Student: The target is an HPt domain-containing protein from Bacteroidia, and this may be one domain of it: MLAEIKKQFYNDTLRELEGINGKLSAEELPVNEHAVIAEKIFTISHQISGTGPMLGFNSSSVLSRKLEKTFYHIRSGEREITPQLLWQTKRAIEAIIKAISEENSQKEF
The binder is an antibody Fv, and this is the starting design, heavy then light: VH: EVQLVESGGGVVQPGRSLRLSCAASEFTFSSYYMHWVRQAPGKGLEWVALIWSDGSRKYYADSVKGRFTISRDNSKNTLYLQMNSLRAEDTAVYYCARSNIRAGRTSPGMDVWGQGTTVTVSS VL: EIVMTQSPAFMSATPGDKVNISCKASQDIFIYANWYQQKPGEAAIFIIQESSTLAPGISPRFSGSGYGTDFTLTINNIESEDAAYYFCLQDFSPPLTFGGGTKVEIK

The two are predicted to dock like this:
Amino acid sequence: MLAEIKKQFYNDTLRELEGINGKLSAEELPVNEHAVIAEKIFTISHQISGTGPMLGFNSSSVLSRKLEKTFYHIRSGEREITPQLLWQTKRAIEAIIKAISEENSQKEF
Amino acid sequence: EVQLVESGGGVVQPGRSLRLSCAASEFTFSSYYMHWVRQAPGKGLEWVALIWSDGSRKYYADSVKGRFTISRDNSKNTLYLQMNSLRAEDTAVYYCARSNIRAGRTSPGMDVWGQGTTVTVSS
Amino acid sequence: EIVMTQSPAFMSATPGDKVNISCKASQDIFIYANWYQQKPGEAAIFIIQESSTLAPGISPRFSGSGYGTDFTLTINNIESEDAAYYFCLQDFSPPLTFGGGTKVEIK
């Protein structure tokens, strides 16, 4: 039961993160897509930071909380999506993917 | 084998402009992010600018922002640095370098460097 | 701008020594510290990617470690050919920034 929940969470989370990373790598990210991508980033970050610790995804959850805080302010309109933010976001997502993959392969006790 | 060759350095007066070129060969230039890095005489390395493989995004050090423009022409396998309003502190050897690109990832590890071209800004 | 503080600025080593060079970031950069070697009058050589990944063709005597703000380059069984300047570079956030460098001499 818990192992199946962890496996499903991992697979769904990884798929979403990789999809977002692909969008951020596109030659252009039109302004009309900024709100959509920001909502997706906030949502997945929030899910990882909230649910991840109870499933053993501790490092990826800490990383995701930082991303969640940033995109809370993007959603609210307090910050703009800049080229620098896009770079930082890609690096953060790549780090989260690495961390969650390593944590997923760890033995539970 | 993989080569980057800088050119366009020289001695110029403060306030003048200079354009550096970097000719790339023996790799698929359009697949790589490209950088400029400089080193003042007797000093360490200073990153100057970066351009994405398709030219869609550009990033600059604060010390050069507004004065320098990085660009590329993928049809000519050439990277450029337009340097305007030059100052004495811009005196350095300028290197071009390519990033180590991995599928869909930002990877600015600079795995190939040119030999450098020297810019001297003095009265 | 993220400041990379490198220490020591200078060290002398004997062949066979293990050498550690420290690089500290002014903010959390996750794993995104890289290391370069530069001999006088030459372009730099890429040696460590993303904290700990050895670049292709680089001797396994070189290793890297660290996460967050504290990063270390380790040179095991140091050889005379390792005499050079060593620089860390962060690429978590533009502008990219180098550390101030460490000069390593071999006796």
């Amino acid at each position: 039961m818990l192992a199946e929940i962890k496996k499903q969470f991992y697979n769904d989370t990884l798929r979403e993160l990789e999809g977002i990373n692909g969008k951020l790598s596109a030659e252009e990210l039109p302004v009309n897509e900024h709100a959509v991508i920001a909502e997706k980033i906030f949502t997945i970050s929030h899910q990882i930071s909230g649910t991840g610790p109870m499933l053993g995804f501790n490092s990826s959850s800490v990383l995701s909380r930082k991303l969640e805080k940033t995109f809370y302010h993007i959603r609210s309109g307090e910050r703009e999506i800049t080229p620098q933010l896009l770079w930082q976001t890609k690096r953060a997502i790549e780090a989260i993917i690495k961390a969650i993959s390593e944590e997923n392969s760890q033995k539970e006790f | 084998e993989v080569q980057l060759v800088e050119s366009g350095g020289g001695v110029v007066q403060p306030g003048r402009s200079l354009r550096l070129s970097c000719a790339a060969s023996e790799f698929t230039f359009s697949s790589y992010y490209m950088h400029w890095v400089r080193q003042a005489p007797g000093k360490g390395l200073e990153w100057v600018a970066l351009i994405w493989s398709d030219g869609s995004r550009k990033y600059y050090a604060d010390s050069v922002k507004g004065r320098f423009t990085i660009s590329r022409d993928n049809s000519k396998n050439t990277l450029y640095l337009q340097m305007n309003s030059l100052r004495a502190e811009d005196t350095a050897v300028y290197y071009c370098a390519r990033s180590n690109i991995r599928a869909g990832r930002t990877s600015p590890g600079m795995d190939v460097w040119g030999q450098g071209t020297t810019v001297t800004v003095s009265s | 701008e993220i400041v990379m503080t490198q220490s020591p600025a200078f060290m002398s080593a004997t062949p066979g020594d293990k050498v550690n060079i420290s690089c500290k970031a002014s903010q959390d950069i996750f794993i995104y510290a890289n290391w370069y070697q530069q001999k006088p009058g030459e372009a730099a050589i890429f040696i460590i990617q993303e904290s700990s990944t050895l670049a292709p063709g680089i001797s396994p005597r070189f290793s890297g470690s660290g996460y967050g703000t504290d990063f270390t380059l380790t040179i095991n069984n140091i050889e005379s050919e390792d005499a050079a300047y060593y620089f860390c570079l962060q690429d978590f956030s533009p502008p990219l920034t180098f550390g101030g460098g460490t000069k390593v001499e071999i006796k």
Which part of the target does it sit on?

Tutor: Mostly a helical face. Trp87 is in the middle, with Gln84, Gln88, Arg91 and Ala95 along the same helix, Leu63 and Lys66 on a neighbouring helix, and Glu27 in a loop at the edge. Heavy CDR2 covers the Glu27 side, light CDR1 the Leu63 side, and light CDR3 lies over Trp87 and Arg91. Binder residues always carry "heavy" or "light" here, numbered sequentially along each chain; the others are the target's. Every structure and every verdict on binding below is a computer prediction, with no laboratory measurement behind it.

Student: Take a mutant with heavy W52F in CDR2 plus light D91S and F92H in CDR3. How does it fare?

Tutor: It is predicted to destabilize the complex severely. In the baseline, light Asp91 forms a salt bridge with Arg91, and light Phe92 packs against Gln88 and Arg91; heavy Trp52 makes only slight contact. The mutant has no reliably modelled pose, so its new contacts can't be read. Losing the negative charge facing Arg91 may contribute, but the three mutations can't be separated.

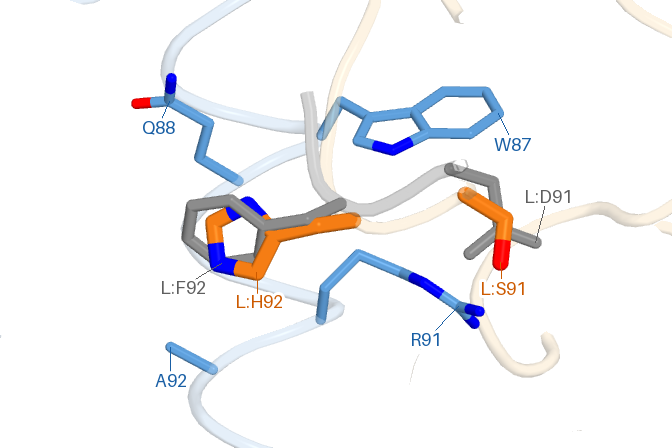
Light F92H and D91S, old side chains gray and new ones orange, laid onto the earlier design's pose, with target Trp87, Gln88, Arg91 and Ala92 in blue. The close-ups each come from a single predicted structure, whose polar contacts are dashed; the description keeps to bonds found in a majority of the models.

Student: Next, light D28T alone, in CDR1, on the same baseline?

Tutor: Predicted affinity is essentially unchanged, so the baseline stays. Light Asp28 has a salt bridge with Lys66, and the uncharged threonine has no lasting contact. Meanwhile heavy Trp52 and Ser53 pick up contacts with Glu27, which possibly offsets the loss.

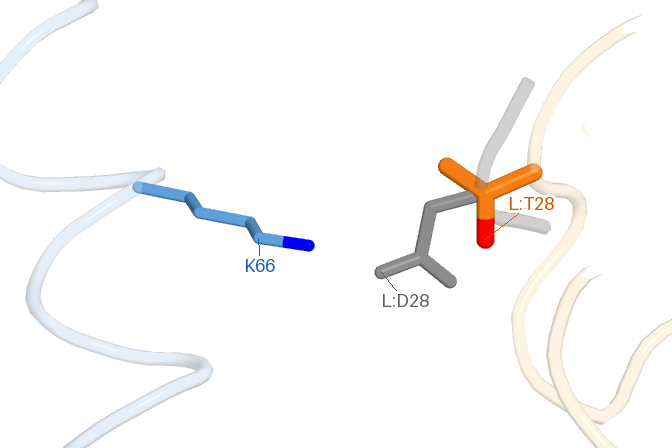
Light D28T beside target Lys66.

Student: And heavy R57S, in CDR2?

Tutor: Again, no real change in predicted affinity, and the baseline is kept. The arginine side chain hydrogen-bonds to the backbone of Leu24; the shorter serine doesn't reach a steady partner. Heavy Tyr59 also loses its contacts with Pro83. These contacts seem to matter little to the prediction.

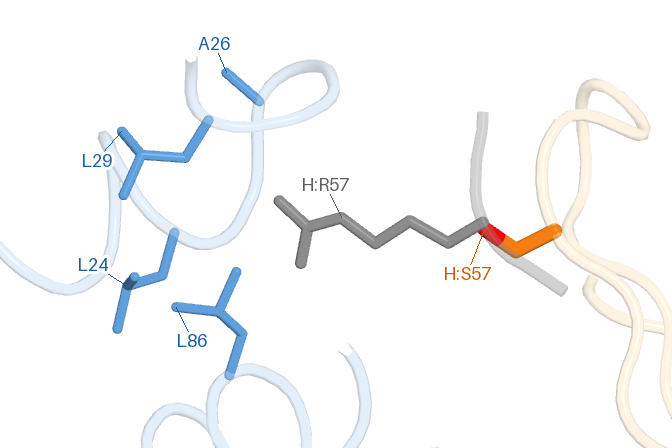
Heavy R57S near target Leu24, Ala26, Leu29 and Leu86.

Student: What about three light-chain mutations together: Y32N in CDR1, with D91N and F92Y in CDR3?

Tutor: This mutant is predicted to destabilize the complex severely, and no trustworthy pose comes out of the modelling. Before the change, light Tyr32 packs on Arg91 and Ala95 and hydrogen-bonds to their backbones, while light Asp91 pairs with Arg91. Asparagine is neither aromatic nor charged, so both positions probably suit the site less well, though no single mutation can be blamed.

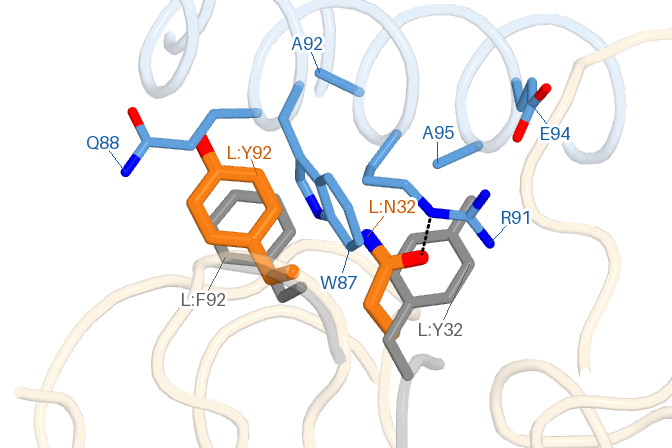
Light Y32N and F92Y, with target Trp87, Gln88, Arg91, Ala92, Glu94 and Ala95.

Student: Now heavy T106Y in CDR3, with light F30L and Y32F in CDR1?

Tutor: Predicted affinity is higher, and this mutant becomes the baseline. Heavy Thr106 touches nothing steadily, whereas the tyrosine packs on Trp87 and Lys90. Light Leu30 still packs on Leu63 and trades Ala95 for Ala92. Light Phe32 keeps its packing on Arg91 and Ala95 but gives up the hydrogen bonds. The added aromatic surface at heavy 106 is a plausible reason, but the credit can't be divided.

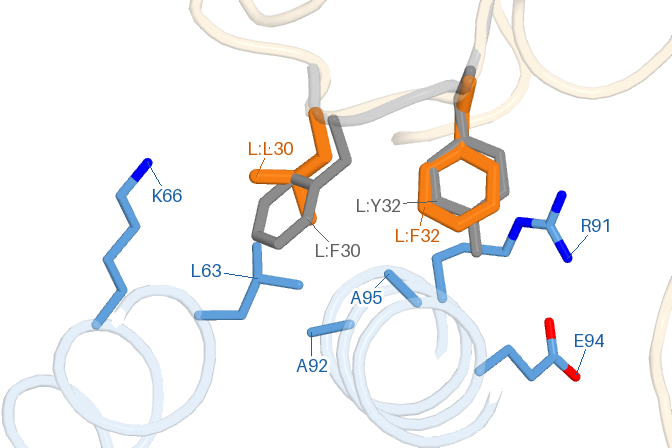
Light F30L and Y32F, with target Leu63, Lys66, Arg91, Ala92, Glu94 and Ala95.

Student: On that new baseline, light L30P and F32E in CDR1, with S93A in CDR3?

Tutor: The complex is predicted to be severely destabilized, so nothing carries forward. The baseline has light Leu30 on Leu63 and Ala92, light Phe32 on Arg91 and Ala95, and light Ser93 hydrogen-bonded to Gln84 and Gln88. The mutant can't be placed with confidence. Alanine's side chain can't hydrogen-bond to those glutamines, which may be part of the problem; the shares of the three are unknown.

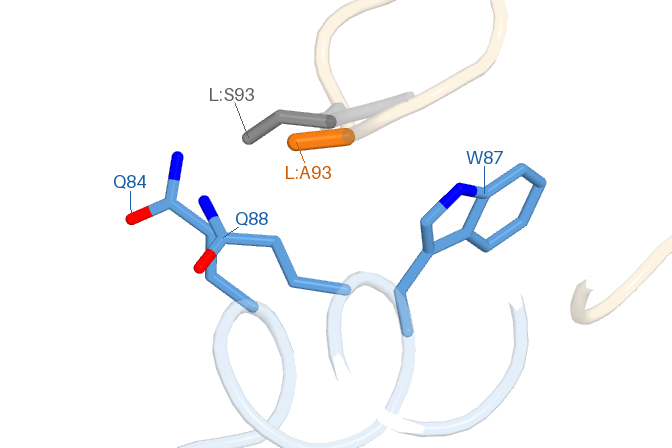
Light S93A laid onto the earlier design's pose, with target Gln84, Trp87 and Gln88.

Student: Heavy D54K, a charge reversal in CDR2?

Tutor: It is predicted to stabilize the complex, and it joins the baseline. Heavy Asp54 sits against Glu27, negative beside negative. The lysine still packs there and its backbone now hydrogen-bonds to Glu27, as heavy Ser53 and Ser56 also gain hydrogen bonds to that residue. Relief of the charge repulsion is the likely reason, and here the mutation stands alone.

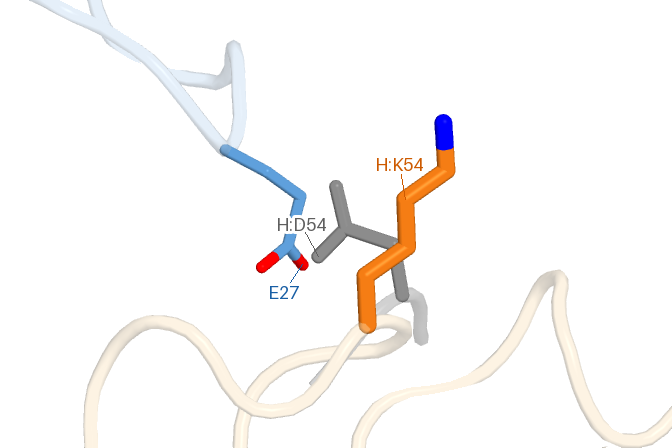
Heavy D54K beside target Glu27.

Student: Then heavy G55L and Y59F in CDR2, with light P94G in CDR3?

Tutor: Predicted affinity is far lower, and the baseline stands. Heavy 55 only grazes Glu27 before and after. Heavy Phe59 keeps the packing on Trp87 and adds Pro83. Light Gly94 keeps its backbone hydrogen bond to Gln84 but loses the packing on Trp87, perhaps because glycine has no side chain. That seems a modest loss for so large a drop, so the contacts don't fully explain it.

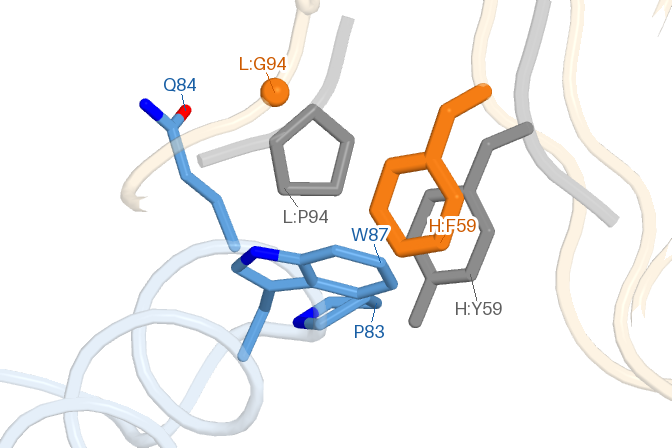
Heavy Y59F and light P94G, with target Pro83, Gln84 and Trp87.

Student: Light S52R, in CDR2?

Tutor: Predicted affinity stays about level, so it isn't adopted. Light Ser52 makes only a glancing contact with Lys98. The arginine forms a salt bridge with Glu102 but also places its positive charge near Lys98, and the two effects may cancel.

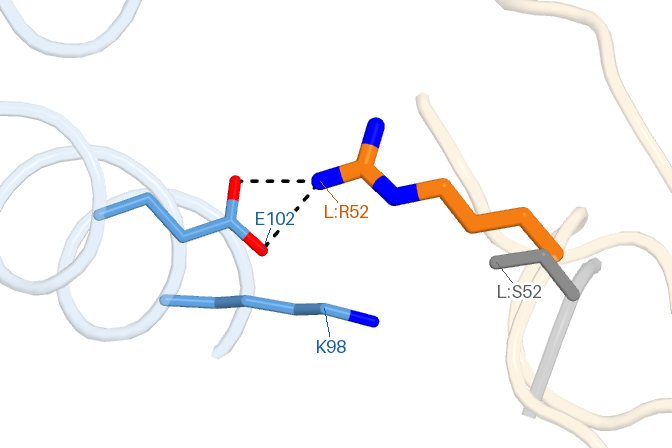
Light S52R, with target Lys98 and Glu102.

Student: Light S52G in CDR2, together with D91H and S93G in CDR3?

Tutor: This one is predicted to destabilize the complex severely. Light His91 keeps a backbone hydrogen bond to Trp87 but loses both the hydrogen bond and the salt bridge to Arg91. Light Gly93 gives up its hydrogen bonds to Gln84 and Gln88. Losing the acid opposite Arg91 probably hurts, although the mutations came as a set.

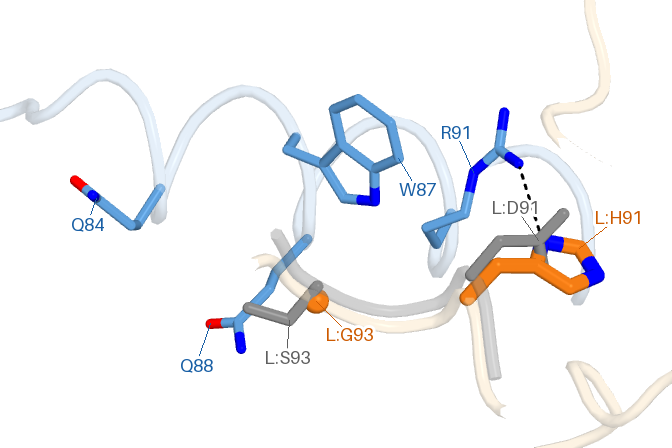
Light D91H and S93G, with target Gln84, Trp87, Gln88 and Arg91.

Student: Light F92L, alone in CDR3?

Tutor: Predicted affinity is lower, and the baseline is unchanged. The backbone hydrogen bond to Trp87 survives, but the packing on Gln88 and Arg91 goes. Light Glu50 gains a salt bridge with Arg91, evidently not enough to compensate. Leucine lacks the flat aromatic ring, which is probably what this spot misses.

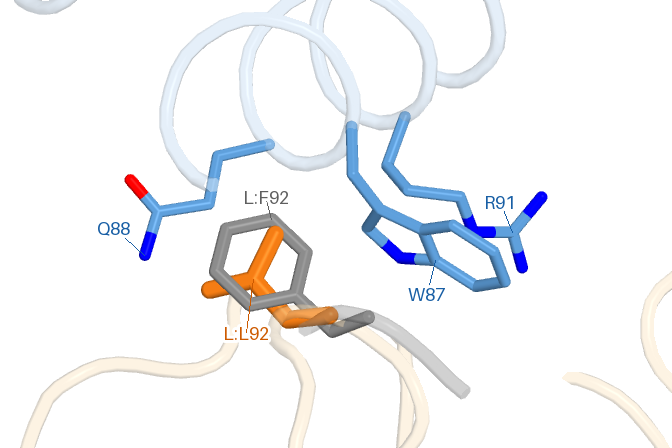
Light F92L, with target Trp87, Gln88 and Arg91.

Student: Heavy P108Y, in CDR3?

Tutor: It is predicted to stabilize the complex, and it is carried forward. In the current baseline heavy Pro108 only brushes Arg91, while the tyrosine packs on both Trp87 and Arg91. Light Glu50 also gains its salt bridge with Arg91. The larger aromatic side chain likely accounts for the gain, since nothing else was mutated.

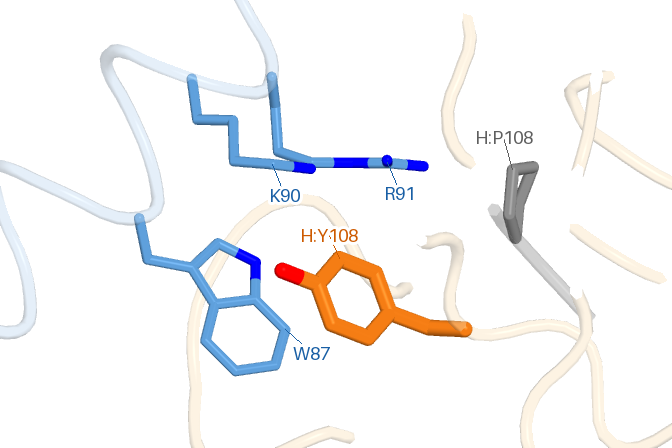
Heavy P108Y, with target Trp87, Lys90 and Arg91.

Student: Heavy R105N and Y106F in CDR3, with light F32V in CDR1?

Tutor: Predicted affinity is far lower. Heavy Arg105 loses its salt bridge with Glu18, as expected when the charge goes. Heavy 106 loses a backbone hydrogen bond to Lys90, and light Val32 holds Arg91 but not Ala95. Packing on Trp87 by heavy Tyr108 and light Leu96 disappears too. Which mutation starts this is unclear.

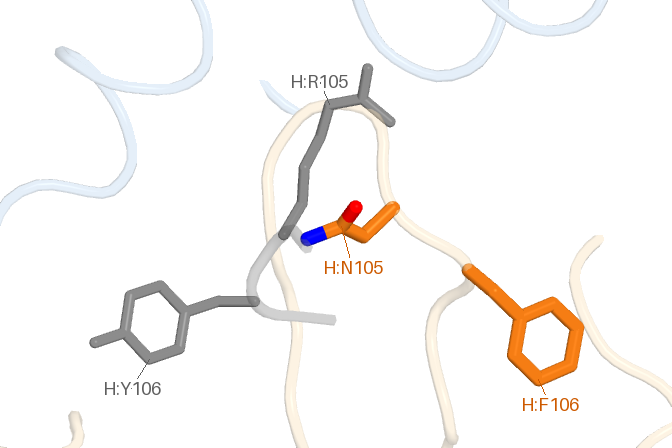
Heavy R105N and Y106F, the old binder laid onto the new pose, with no target residue close enough to be drawn.

Student: Heavy S56Q in CDR2, light D28G in CDR1 and light P94I in CDR3?

Tutor: The complex is predicted to be severely destabilized, and the baseline holds. Heavy Gln56 still packs on Glu27 but loses all of the serine's hydrogen bonds there, and neighbouring heavy 52, 53 and 54 lose contacts with Glu27 as well. Light Gly28 drops the Lys66 salt bridge, and light Ile94 the hydrogen bond to Gln84. Glutamine's extra bulk may disturb the Glu27 cluster, but that is only an inference.

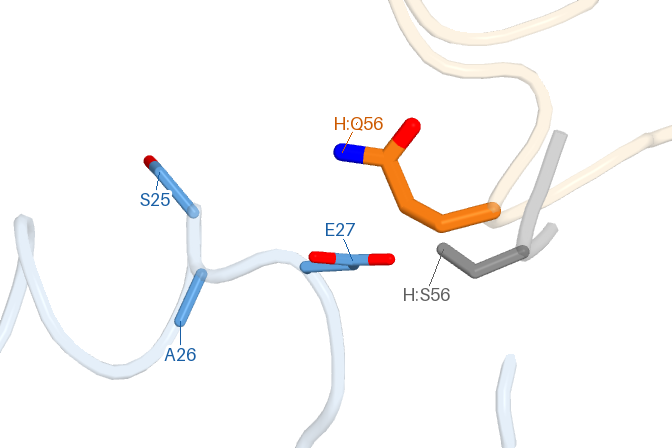
Heavy S56Q, with target Ser25, Ala26 and Glu27.

Student: Light T53W, in CDR2?

Tutor: Predicted affinity is lower, so it is dropped. Light Thr53 hardly meets Lys98, and the tryptophan finds no steady contact at all. Light Leu30 also stops packing on Leu63. The contacts offer little more by way of explanation.

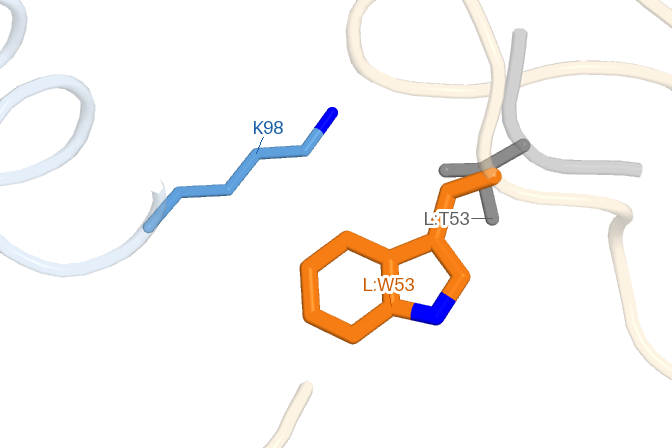
Light T53W near target Lys98.

Student: And light P94V, by itself in CDR3?

Tutor: This mutant, too, is predicted to destabilize the complex. The valine still packs on Gln84 and Trp87, but the backbone hydrogen bond to Gln84 is gone, and so is light Glu50's salt bridge with Arg91. Those losses probably outweigh the packing that remains.

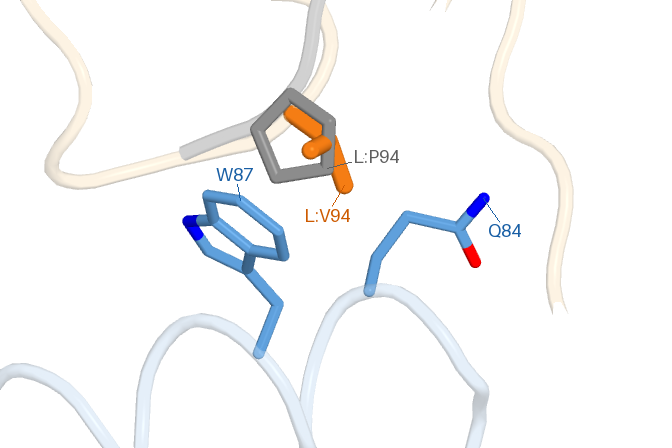
Light P94V, with target Gln84 and Trp87.

Student: So which design ends up best?

Tutor: The baseline holding heavy D54K, T106Y and P108Y with light F30L and Y32F. Its predicted affinity is much higher than the starting design's, and its interface is modelled with confidence. The sequence, heavy then light: VH: EVQLVESGGGVVQPGRSLRLSCAASEFTFSSYYMHWVRQAPGKGLEWVALIWSKGSRKYYADSVKGRFTISRDNSKNTLYLQMNSLRAEDTAVYYCARSNIRAGRYSYGMDVWGQGTTVTVSS VL: EIVMTQSPAFMSATPGDKVNISCKASQDILIFANWYQQKPGEAAIFIIQESSTLAPGISPRFSGSGYGTDFTLTINNIESEDAAYYFCLQDFSPPLTFGGGTKVEIK

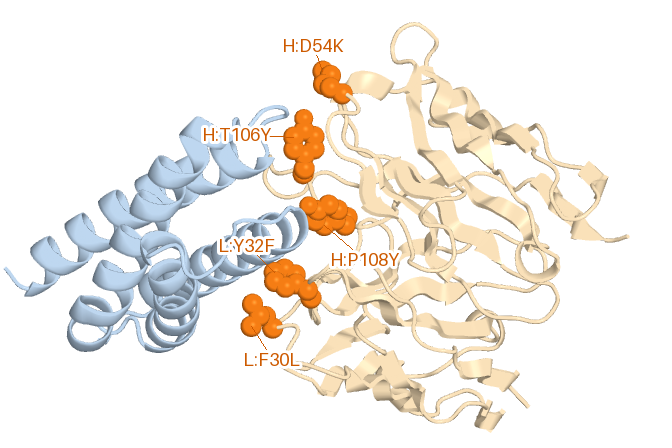
The whole final complex, target pale blue and binder pale orange, with side chains that differ from the start as orange spheres.

Student: What does this target want from a binder, then?

Tutor: The predictions favor aromatic side chains around Trp87 and Arg91. Heavy Tyr108 and light Phe92 have the clearest support, because each was tested alone; heavy Tyr106 and light Phe32 look helpful, but only in combinations. Light Pro94 is best kept, since valine alone does worse. At light 91, an acid facing Arg91 looks valuable: every replacement fails badly, though always in company. Light Ser93, small and able to hydrogen-bond to Gln84 and Gln88, carries the same caveat.

Near Glu27, the predictions favor a positive charge at heavy 54 over a negative one, and probably a small polar serine at heavy 56. Light 30 appears to suit a greasy side chain against Leu63. Some contacts matter less than they look: light Asp28 and heavy Arg57 can each be replaced alone, at least in the starting design, with little predicted change. What to avoid is a like charge against Glu27, loss of the aromatic ring at light 92, and a bulky tryptophan at light 53.